The target is a small secreted protein from Methylocystaceae: MISRRMTILALGLGLGLGAFAQPAVADPNYLEQAISDTKEAIAAGKQMESASFVEHIDDAYDHARSAVWQTPVDPIRKGIKYLRKAAKLAKGTSLDKRIDKATEQAELALEQFQSVK

The starting antibody Fv, with each chain numbered sequentially, is: VH: QITLKESGPTLVKPTQTLTLTCTFSGFSLSTSGLGVSWIRQPPGKALEWLALILSDDDKFNNPSLKSRLTVTKDTSKNQVVLTMTNMDPVDTATYYCARSQRSKSFDYWGQGTLVTVSS VL: DIQMTQSPSSLSTSVGDRVTITCRASQGIDLVLAWYQQKPGKAPKLLIYEASSLFSGVASRFSGSGSGTDFTFTISSLQPEDVATYFCQQDAEMPMTFGQGTKLEIK

The predicted pose of the binder on its target:
Amino acid sequence: MISRRMTILALGLGLGLGAFAQPAVADPNYLEQAISDTKEAIAAGKQMESASFVEHIDDAYDHARSAVWQTPVDPIRKGIKYLRKAAKLAKGTSLDKRIDKATEQAELALEQFQSVK
Amino acid sequence: QITLKESGPTLVKPTQTLTLTCTFSGFSLSTSGLGVSWIRQPPGKALEWLALILSDDDKFNNPSLKSRLTVTKDTSKNQVVLTMTNMDPVDTATYYCARSQRSKSFDYWGQGTLVTVSS
Amino acid sequence: DIQMTQSPSSLSTSVGDRVTITCRASQGIDLVLAWYQQKPGKAPKLLIYEASSLFSGVASRFSGSGSGTDFTFTISSLQPEDVATYFCQQDAEMPMTFGQGTKLEIK
């Protein structure tokens, strides 16, 4: 009989193997996802890849909004504001230099998100 | 064409549990970034958000209702179910389900169902 | 909870007039504010999201502005079909909250 395996599988259905094992199927960590997306946006912005920058900023913004819903703290609120400024600067119809300013806002957002203890 | 529809009992007695089902079409909760919320409106009063369930099964409940709310989904059936325990006459309201798309608030709503809580 | 306060609570004006409704949040919500129209017996309809973005299919006479705590909804030229109650809503933080509404009538 595989009752221990079945117990692990039952606990692991949709939630991972948490009974007595440590291989995790992690719940979404929205802050970590926002950090990852913001880093990818910064990389794209430094390479002047405007479409990729906007895509990653929009993803970062959505994840950060979910993060503040779970944990309403000021660094996440500030980071969200910086991401919004970054998106506004990158979505204009004007000069390439706006991507540099947008990337600066994304860097400020990253600093805020990484400051969450 | 995106549609949502609420179904369930229209009359509930105090202390009973309310179960409402939202059935939707034109989108799937397997799509990342989508969610469904439950919102209610007492007659002549403001809308009150109740709960949200996201495509990744993450859930948020209005803390003013504490543990009275349970929201679940069945992605294969395009359904979201709200369970609300210990109903009281002050819970008499029209109950809506609505879609949430990333950063666009509640873009599509069901027609609503009036639930009356009365002895 | 973020309280949303609308003004005025009701408004009666003439076809063709400019209509202005305001919404104030009890704390900063950046641009994360939506405006809805609700007719009697009907569900709300989204008009404006993120303070100023017009939802698909919404007439251009509707507009929104503001950020932080102070927001304005405007109908540039009131039409007969605009008789409704209008609500603001924030989803910057949980719980999502709505204004009490502004009833708009034609005199």
């Amino acid at each position: 009989m595989i009752s221990r395996r079945m117990t692990i599988l039952a606990l692991g259905l949709g939630l991972g193997l948490g009974a007595f094992a440590q291989p995790a199927v992690a719940d979404p960590n929205y802050l970590e996802q926002a950090i990852s997306d913001t880093k990818e946006a910064i990389a794209a912005g430094k390479q002047m890849e405007s479409a990729s920058f906007v895509e990653h900023i929009d993803d970062a913004y959505d994840h950060a909004r979910s993060a503040v819903w779970q944990t309403p703290v000021d660094p996440i609120r500030k980071g969200i504001k910086y991401l919004r400024k970054a998106a506004k600067l990158a979505k204009g119809t004007s000069l390439d230099k706006r991507i540099d300013k947008a990337t600066e806002q994304a860097e400020l957002a990253l600093e805020q998100f990484q400051s969450v203890k | 064409q995106i549609t949502l529809k609420e179904s369930g009992p229209t009359l509930v007695k105090p202390t009973q549990t309310l179960t409402l089902t939202c059935t939707f079409s034109g989108f799937s909760l397997s799509t990342s970034g989508l969610g469904v919320s439950w919102i209610r409106q007492p007659p002549g009063k403001a809308l009150e958000w109740l709960a949200l369930i996201l495509s990744d099964d993450d859930k948020f409940n209005n803390p003013s209702l504490k543990s009275r709310l349970t929201v679940t989904k069945d992605t294969s059936k395009n359904q979201v179910v709200l369970t609300m325990t210990n109903m009281d006459p002050v819970d008499t309201a029209t109950y809506y389900c609505a879609r949430s798309q990333r950063s666009k608030s509640f873009d599509y709503w069901g027609q609503g169902t009036l639930v009356t809580v009365s002895s | 909870d973020i309280q949303m306060t609308q003004s005025p609570s009701s408004l009666s004006t003439s076809v063709g007039d400019r209509v202005t409704i305001t919404c104030r949040a009890s704390q900063g919500i950046d641009l994360v504010l939506a405006w809805y129209q609700q007719k009697p017996g009907k569900a709300p309809k989204l008009l404006i999201y993120e303070a100023s973005s017009l939802f698909s299919g919404v007439a251009s006479r509707f507009s929104g502005s503001g950020s932080g705590t102070d927001f304005t909804f405007t109908i540039s030229s009131l039409q007969p079909e605009d008789v409704a109650t209008y609500f603001c809503q924030q989803d910057a933080e949980m719980p999502m909250t709505f204004g009490q509404g502004t009833k708009l009538e034609i005199k």

All structures and outcomes described here are computational predictions, and none comes from a laboratory measurement.

## Light D30Q

Light D30Q is expected to reduce affinity sharply relative to the starting design, which is retained. In CDR-L1, the aspartate rests against target K81 and R84 and forms a salt bridge with the latter. The glutamine variant cannot be placed reliably on the target, so it is unclear whether the lost charge or something else is responsible.

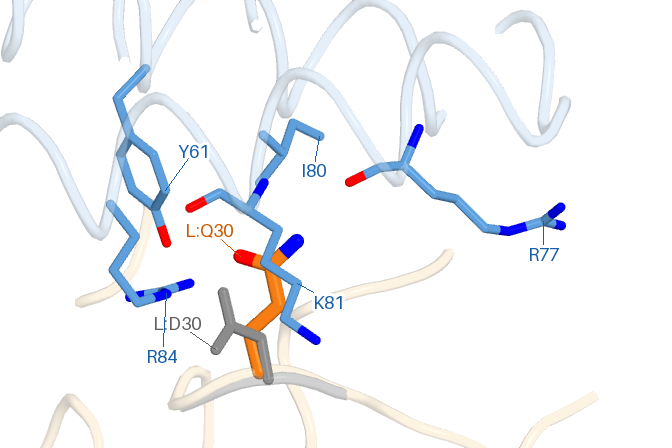
Light D30Q is overlaid on the earlier pose near target R77, K81 and R84, with the old side chain gray, the new one orange and target residues blue. Each close-up shows one of several predicted models, with close polar atoms joined by dashes; a bond that most other predictions lack is treated as absent in the text.

## Heavy R102I

With heavy R102I, the modelled interface improves greatly, and the substitution is carried forward. The CDR-H3 arginine lies against target D62 alone, whereas isoleucine also reaches target R65 and W69. A branched hydrocarbon probably suits the tryptophan ring and the aliphatic stem of R65, and it avoids bringing two positive charges together.

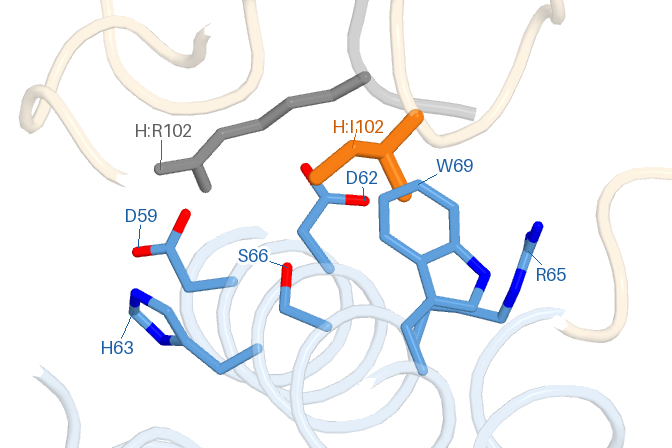
Heavy R102I is shown with target D62, R65, S66 and W69.

## Light M94D

The light M94D variant badly underperforms the best design so far in silico and is discarded. Methionine in CDR-L3 contacts target W69, but aspartate yields no dependable binding geometry. A likely cause is the cost of stripping water from a carboxylate beside an aromatic surface.

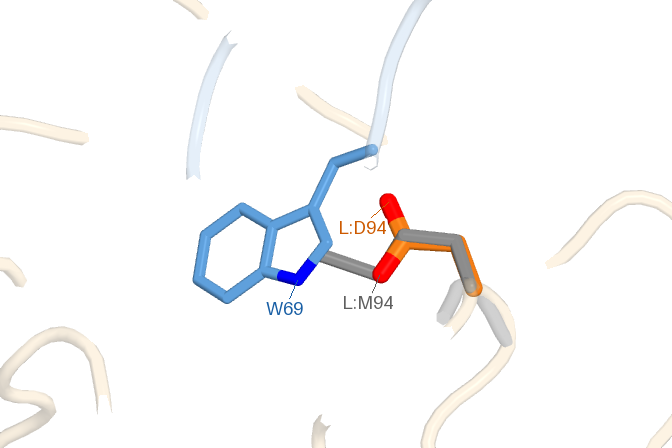
Light M94D is overlaid on the earlier pose beside target W69.

## Heavy I102Q

Heavy I102Q makes the modelled interface deteriorate severely, so isoleucine stays. Its contacts with target D62, R65 and W69 give way to a complex of uncertain arrangement. Since glutamine is also uncharged, the advantage of isoleucine over arginine seems to involve nonpolar packing as well as any effect of removing charge.

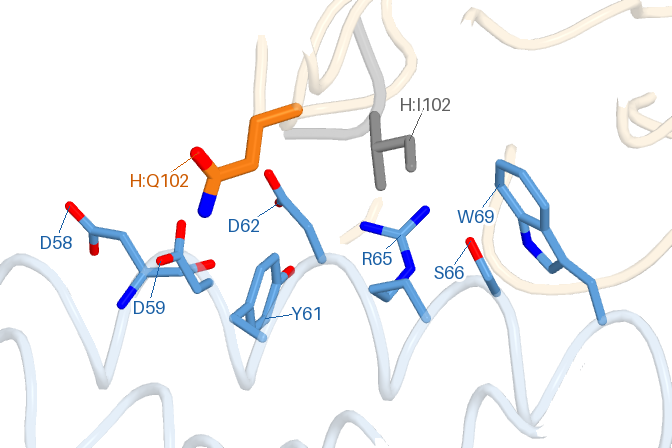
Heavy I102Q is superimposed on the earlier pose among target D62, R65 and W69.

## Heavy D58V/light V32S

Together, heavy D58V/light V32S are expected to enhance affinity, and both are kept. In CDR-H2, valine gives up hydrogen bonds to target Y30 and Q70 but still sits against P28 and Y30, and it removes a negative charge near target D27. In CDR-L1, serine trades packing against target R65 for a hydrogen bond to R84. Either reduced repulsion or the new bond could account for the gain, as neither substitution is tested alone.

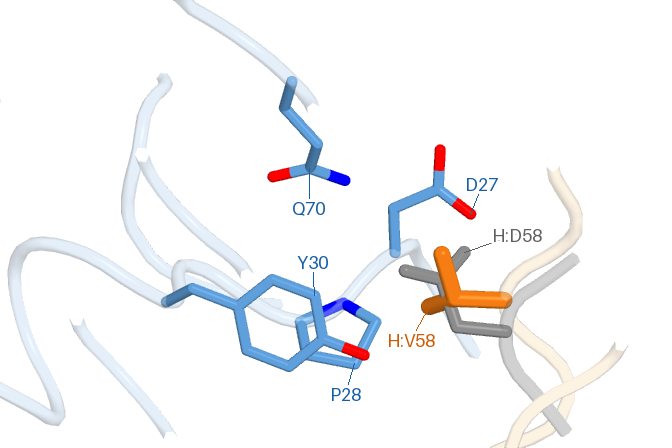
Heavy D58V appears with target D27, P28, Y30 and Q70.

## Light D30Y

Predicted affinity is essentially unchanged by light D30Y, which is not adopted. Tyrosine preserves the packing against target K81 and R84 without the salt bridge. Light S32 also loses its hydrogen bond to target R84, and heavy D56 its contact with target P28. A negative charge is thus dispensable in this background, perhaps because a ring lying along the long basic side chains compensates.

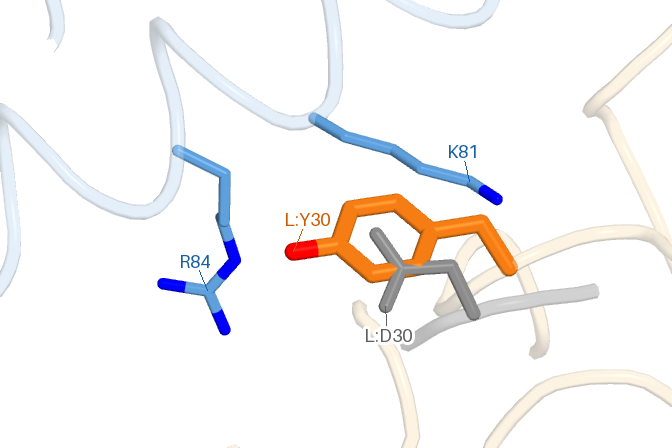
Light D30Y is drawn beside target K81 and R84.

## Light D30P/D91K

Light D30P/D91K underperforms by a wide margin in silico, and both aspartates remain. No credible pose emerges to replace one in which light D30 pairs with target R84, while light D91 forms a salt bridge with target R65 and backbone hydrogen bonds with R65 and W69. Lysine may repel R65 and proline may distort CDR-L1, but their effects cannot be separated.

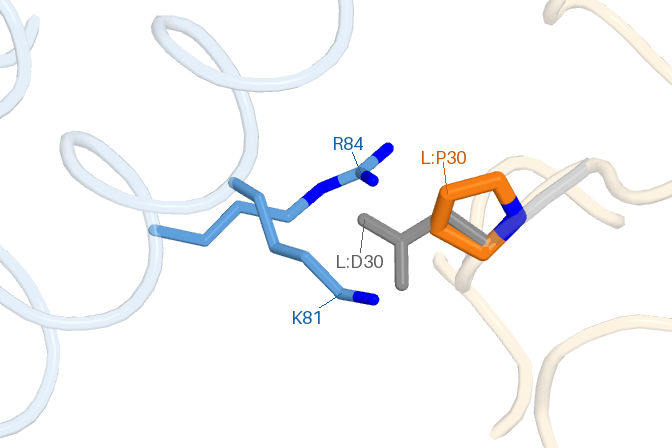
Light D30P is overlaid on the earlier pose next to target K81 and R84.

## Heavy S103G

Heavy S103G leaves the modelled interface about as good as before, and serine is retained. Serine touches target Y61, whereas glycine only grazes Y61 and R65, and heavy D56 slips away from target P28. These contacts appear to contribute little.

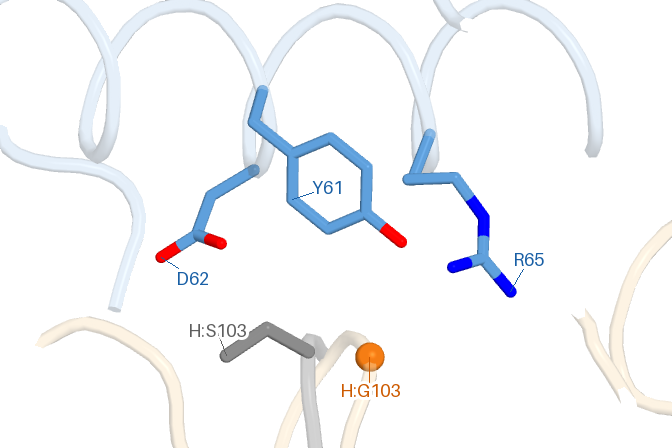
Heavy S103G is shown with target Y61, D62 and R65.

## Heavy L54W/light L31D

A large reduction in affinity is expected from heavy L54W/light L31D, and the pair is dropped. Locally, both changes look attractive. Tryptophan reaches target W69 where leucine only skims Y30 and S66, aspartate converts packing against target R84 into a salt bridge, and light A92 gains a backbone hydrogen bond to target W69.

However, heavy D56 and S103 lose their packing against target Y30 and Y61, respectively, and light S32 loses its bond to target R84. The new contacts may come at the expense of the wider fit, though neither substitution can be singled out.

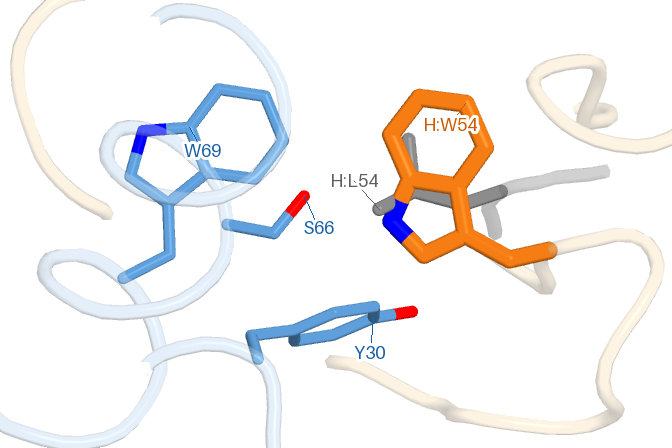
Heavy L54W appears among target Y30, S66 and W69.

## Heavy L52T/light D91S

The modelled interface deteriorates with heavy L52T/light D91S, so neither is kept. Threonine fails to maintain the leucine's contact with target W69. Serine preserves the backbone bonds to target R65 and W69 but replaces the R65 salt bridge with a hydrogen bond.

CDR-H3 also changes its grip: heavy K104 gains contacts with target R65, S66 and W69, while heavy I102 leaves target D62 and W69 and heavy S103 leaves target Y61. Poorer nonpolar coverage and weaker charge pairing could both contribute.

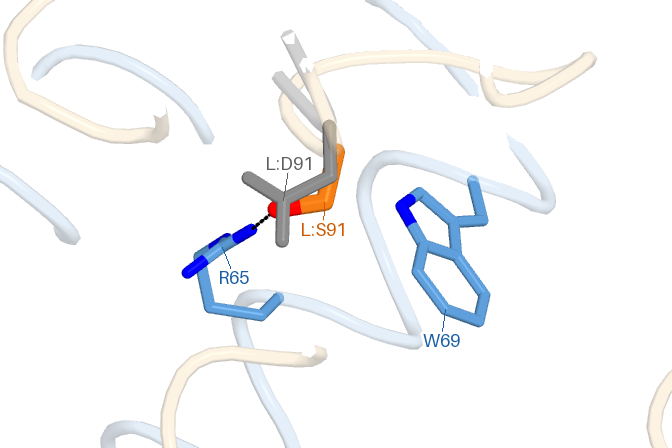
Light D91S is drawn with target R65 and W69.

## Light E93Q

In silico, light E93Q performs on a par with the best design so far, which keeps its glutamate. The salt bridge from this CDR-L3 position to target R77 becomes a hydrogen bond, suggesting that a neutral polar partner suffices.

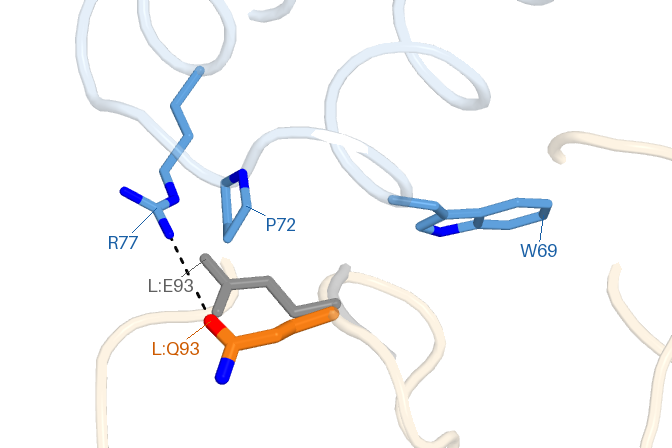
Light E93Q is shown near target W69, P72 and R77.

## Light D30E

Light D30E is expected to leave affinity much the same and is not taken up. Glutamate maintains the packing against target K81 and the salt bridge to R84, although it no longer lies against R84. These flexible side chains can presumably accommodate the longer acid.

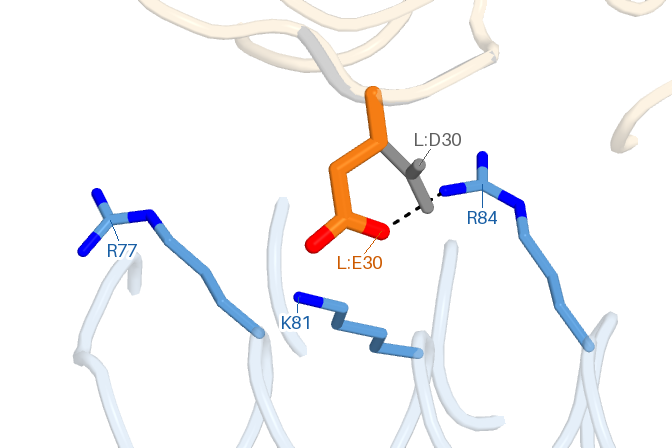
Light D30E is shown with target R77, K81 and R84, with the earlier binder overlaid on the new pose.

## Light D30K

With light D30K, the modelled interface deteriorates markedly, and aspartate again stays. Lysine only brushes target R77 and R84, losing both the salt bridge and the packing against K81 and R84. Repulsion from this basic patch is a plausible explanation.

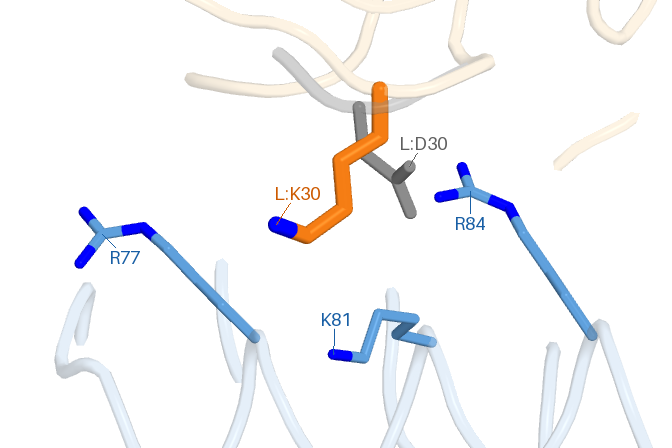
Light D30K appears beside target R77, K81 and R84.

## Heavy L52T/S103E

Heavy L52T/S103E underperforms in silico and is set aside. Threonine again loses the contact with target W69, while glutamate keeps the contact with target Y61 but brings a negative charge close to D62. Both variants containing heavy L52T fare worse, which points to a role for leucine, although each carries a second substitution that could be responsible.

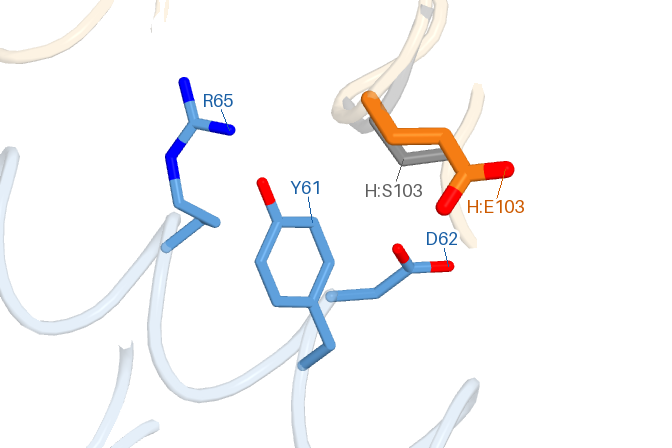
Heavy S103E is drawn with target Y61, D62 and R65.

## Light E93D

Light E93D makes no appreciable difference to predicted affinity, and glutamate is retained. The shorter acid still forms a salt bridge with target R77, so this position seems tolerant of length as well as of losing its charge.

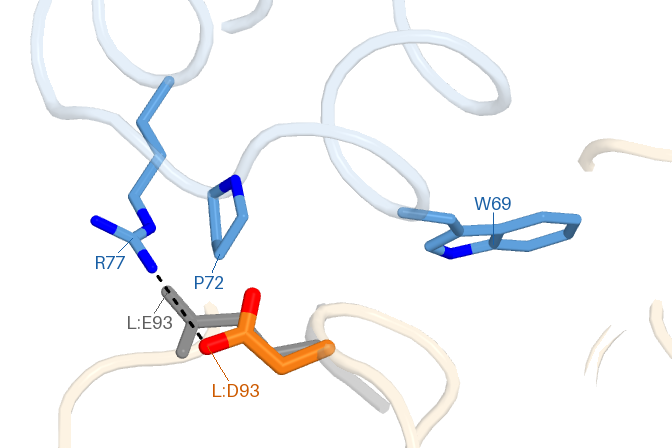
Light E93D is shown alongside target W69, P72 and R77.

## Heavy S100L

Heavy S100L outperforms the best design so far in silico and is adopted. The CDR-H3 serine has no lasting contact with the target, whereas leucine settles against target W69, and heavy I102 gains a backbone hydrogen bond to target R65. These additions apparently outweigh the loss of light D30 packing against target R84 and of a salt bridge between light E50 and target R65.

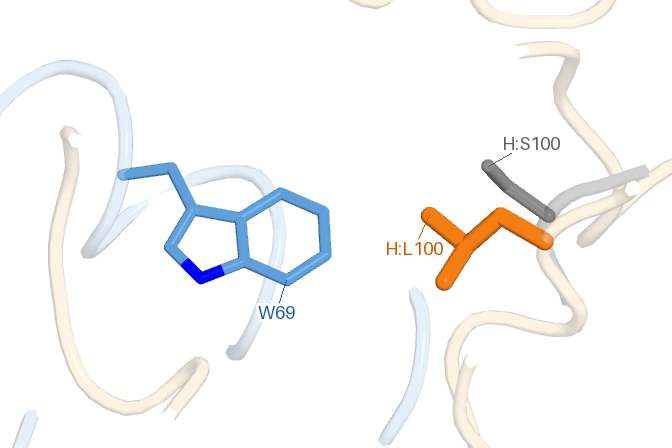
Heavy S100L appears next to target W69.

## What the target favors

The best design overall carries heavy D58V/S100L/R102I and light V32S, and it is expected to have much higher affinity than the start: VH: QITLKESGPTLVKPTQTLTLTCTFSGFSLSTSGLGVSWIRQPPGKALEWLALILSDDVKFNNPSLKSRLTVTKDTSKNQVVLTMTNMDPVDTATYYCARLQISKSFDYWGQGTLVTVSS VL: DIQMTQSPSSLSTSVGDRVTITCRASQGIDLSLAWYQQKPGKAPKLLIYEASSLFSGVASRFSGSGSGTDFTFTISSLQPEDVATYFCQQDAEMPMTFGQGTKLEIK

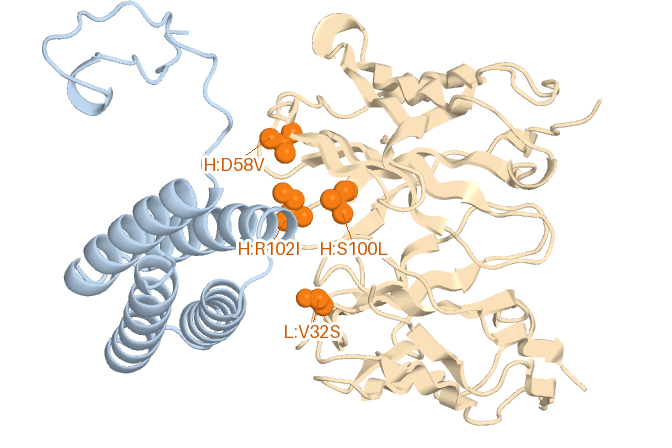
The whole final complex shows the target in pale blue and the binder in pale orange, with side chains that differ from the start as orange spheres.

The predictions chiefly favor nonpolar side chains around target W69. In the confidently modelled final interface, these are heavy L52, F60, L100 and I102 and light M94 and M96. Single substitutions support this preference at heavy 100 and 102 and light 94, where the polar or charged alternatives all fare worse.

The target's basic residues are best met by acidic or polar groups on the light chain. Light D91 pairs with target R65, light D30 and E50 pair with target R84, and light S32 hydrogen-bonds to both arginines. Light 93 accepts either acid or glutamine opposite target R77. Light 30 accepts either acid or tyrosine, but lysine is strongly disfavored, as is glutamine in the starting background.

Elsewhere, heavy D56 and V58 cover target Y30, and heavy 103 tolerates serine or glycine. On the less direct evidence of paired substitutions, the predictions favor keeping acids away from target D27 and D62, avoiding a positive charge at light 91, and not adding contacts that displace existing ones.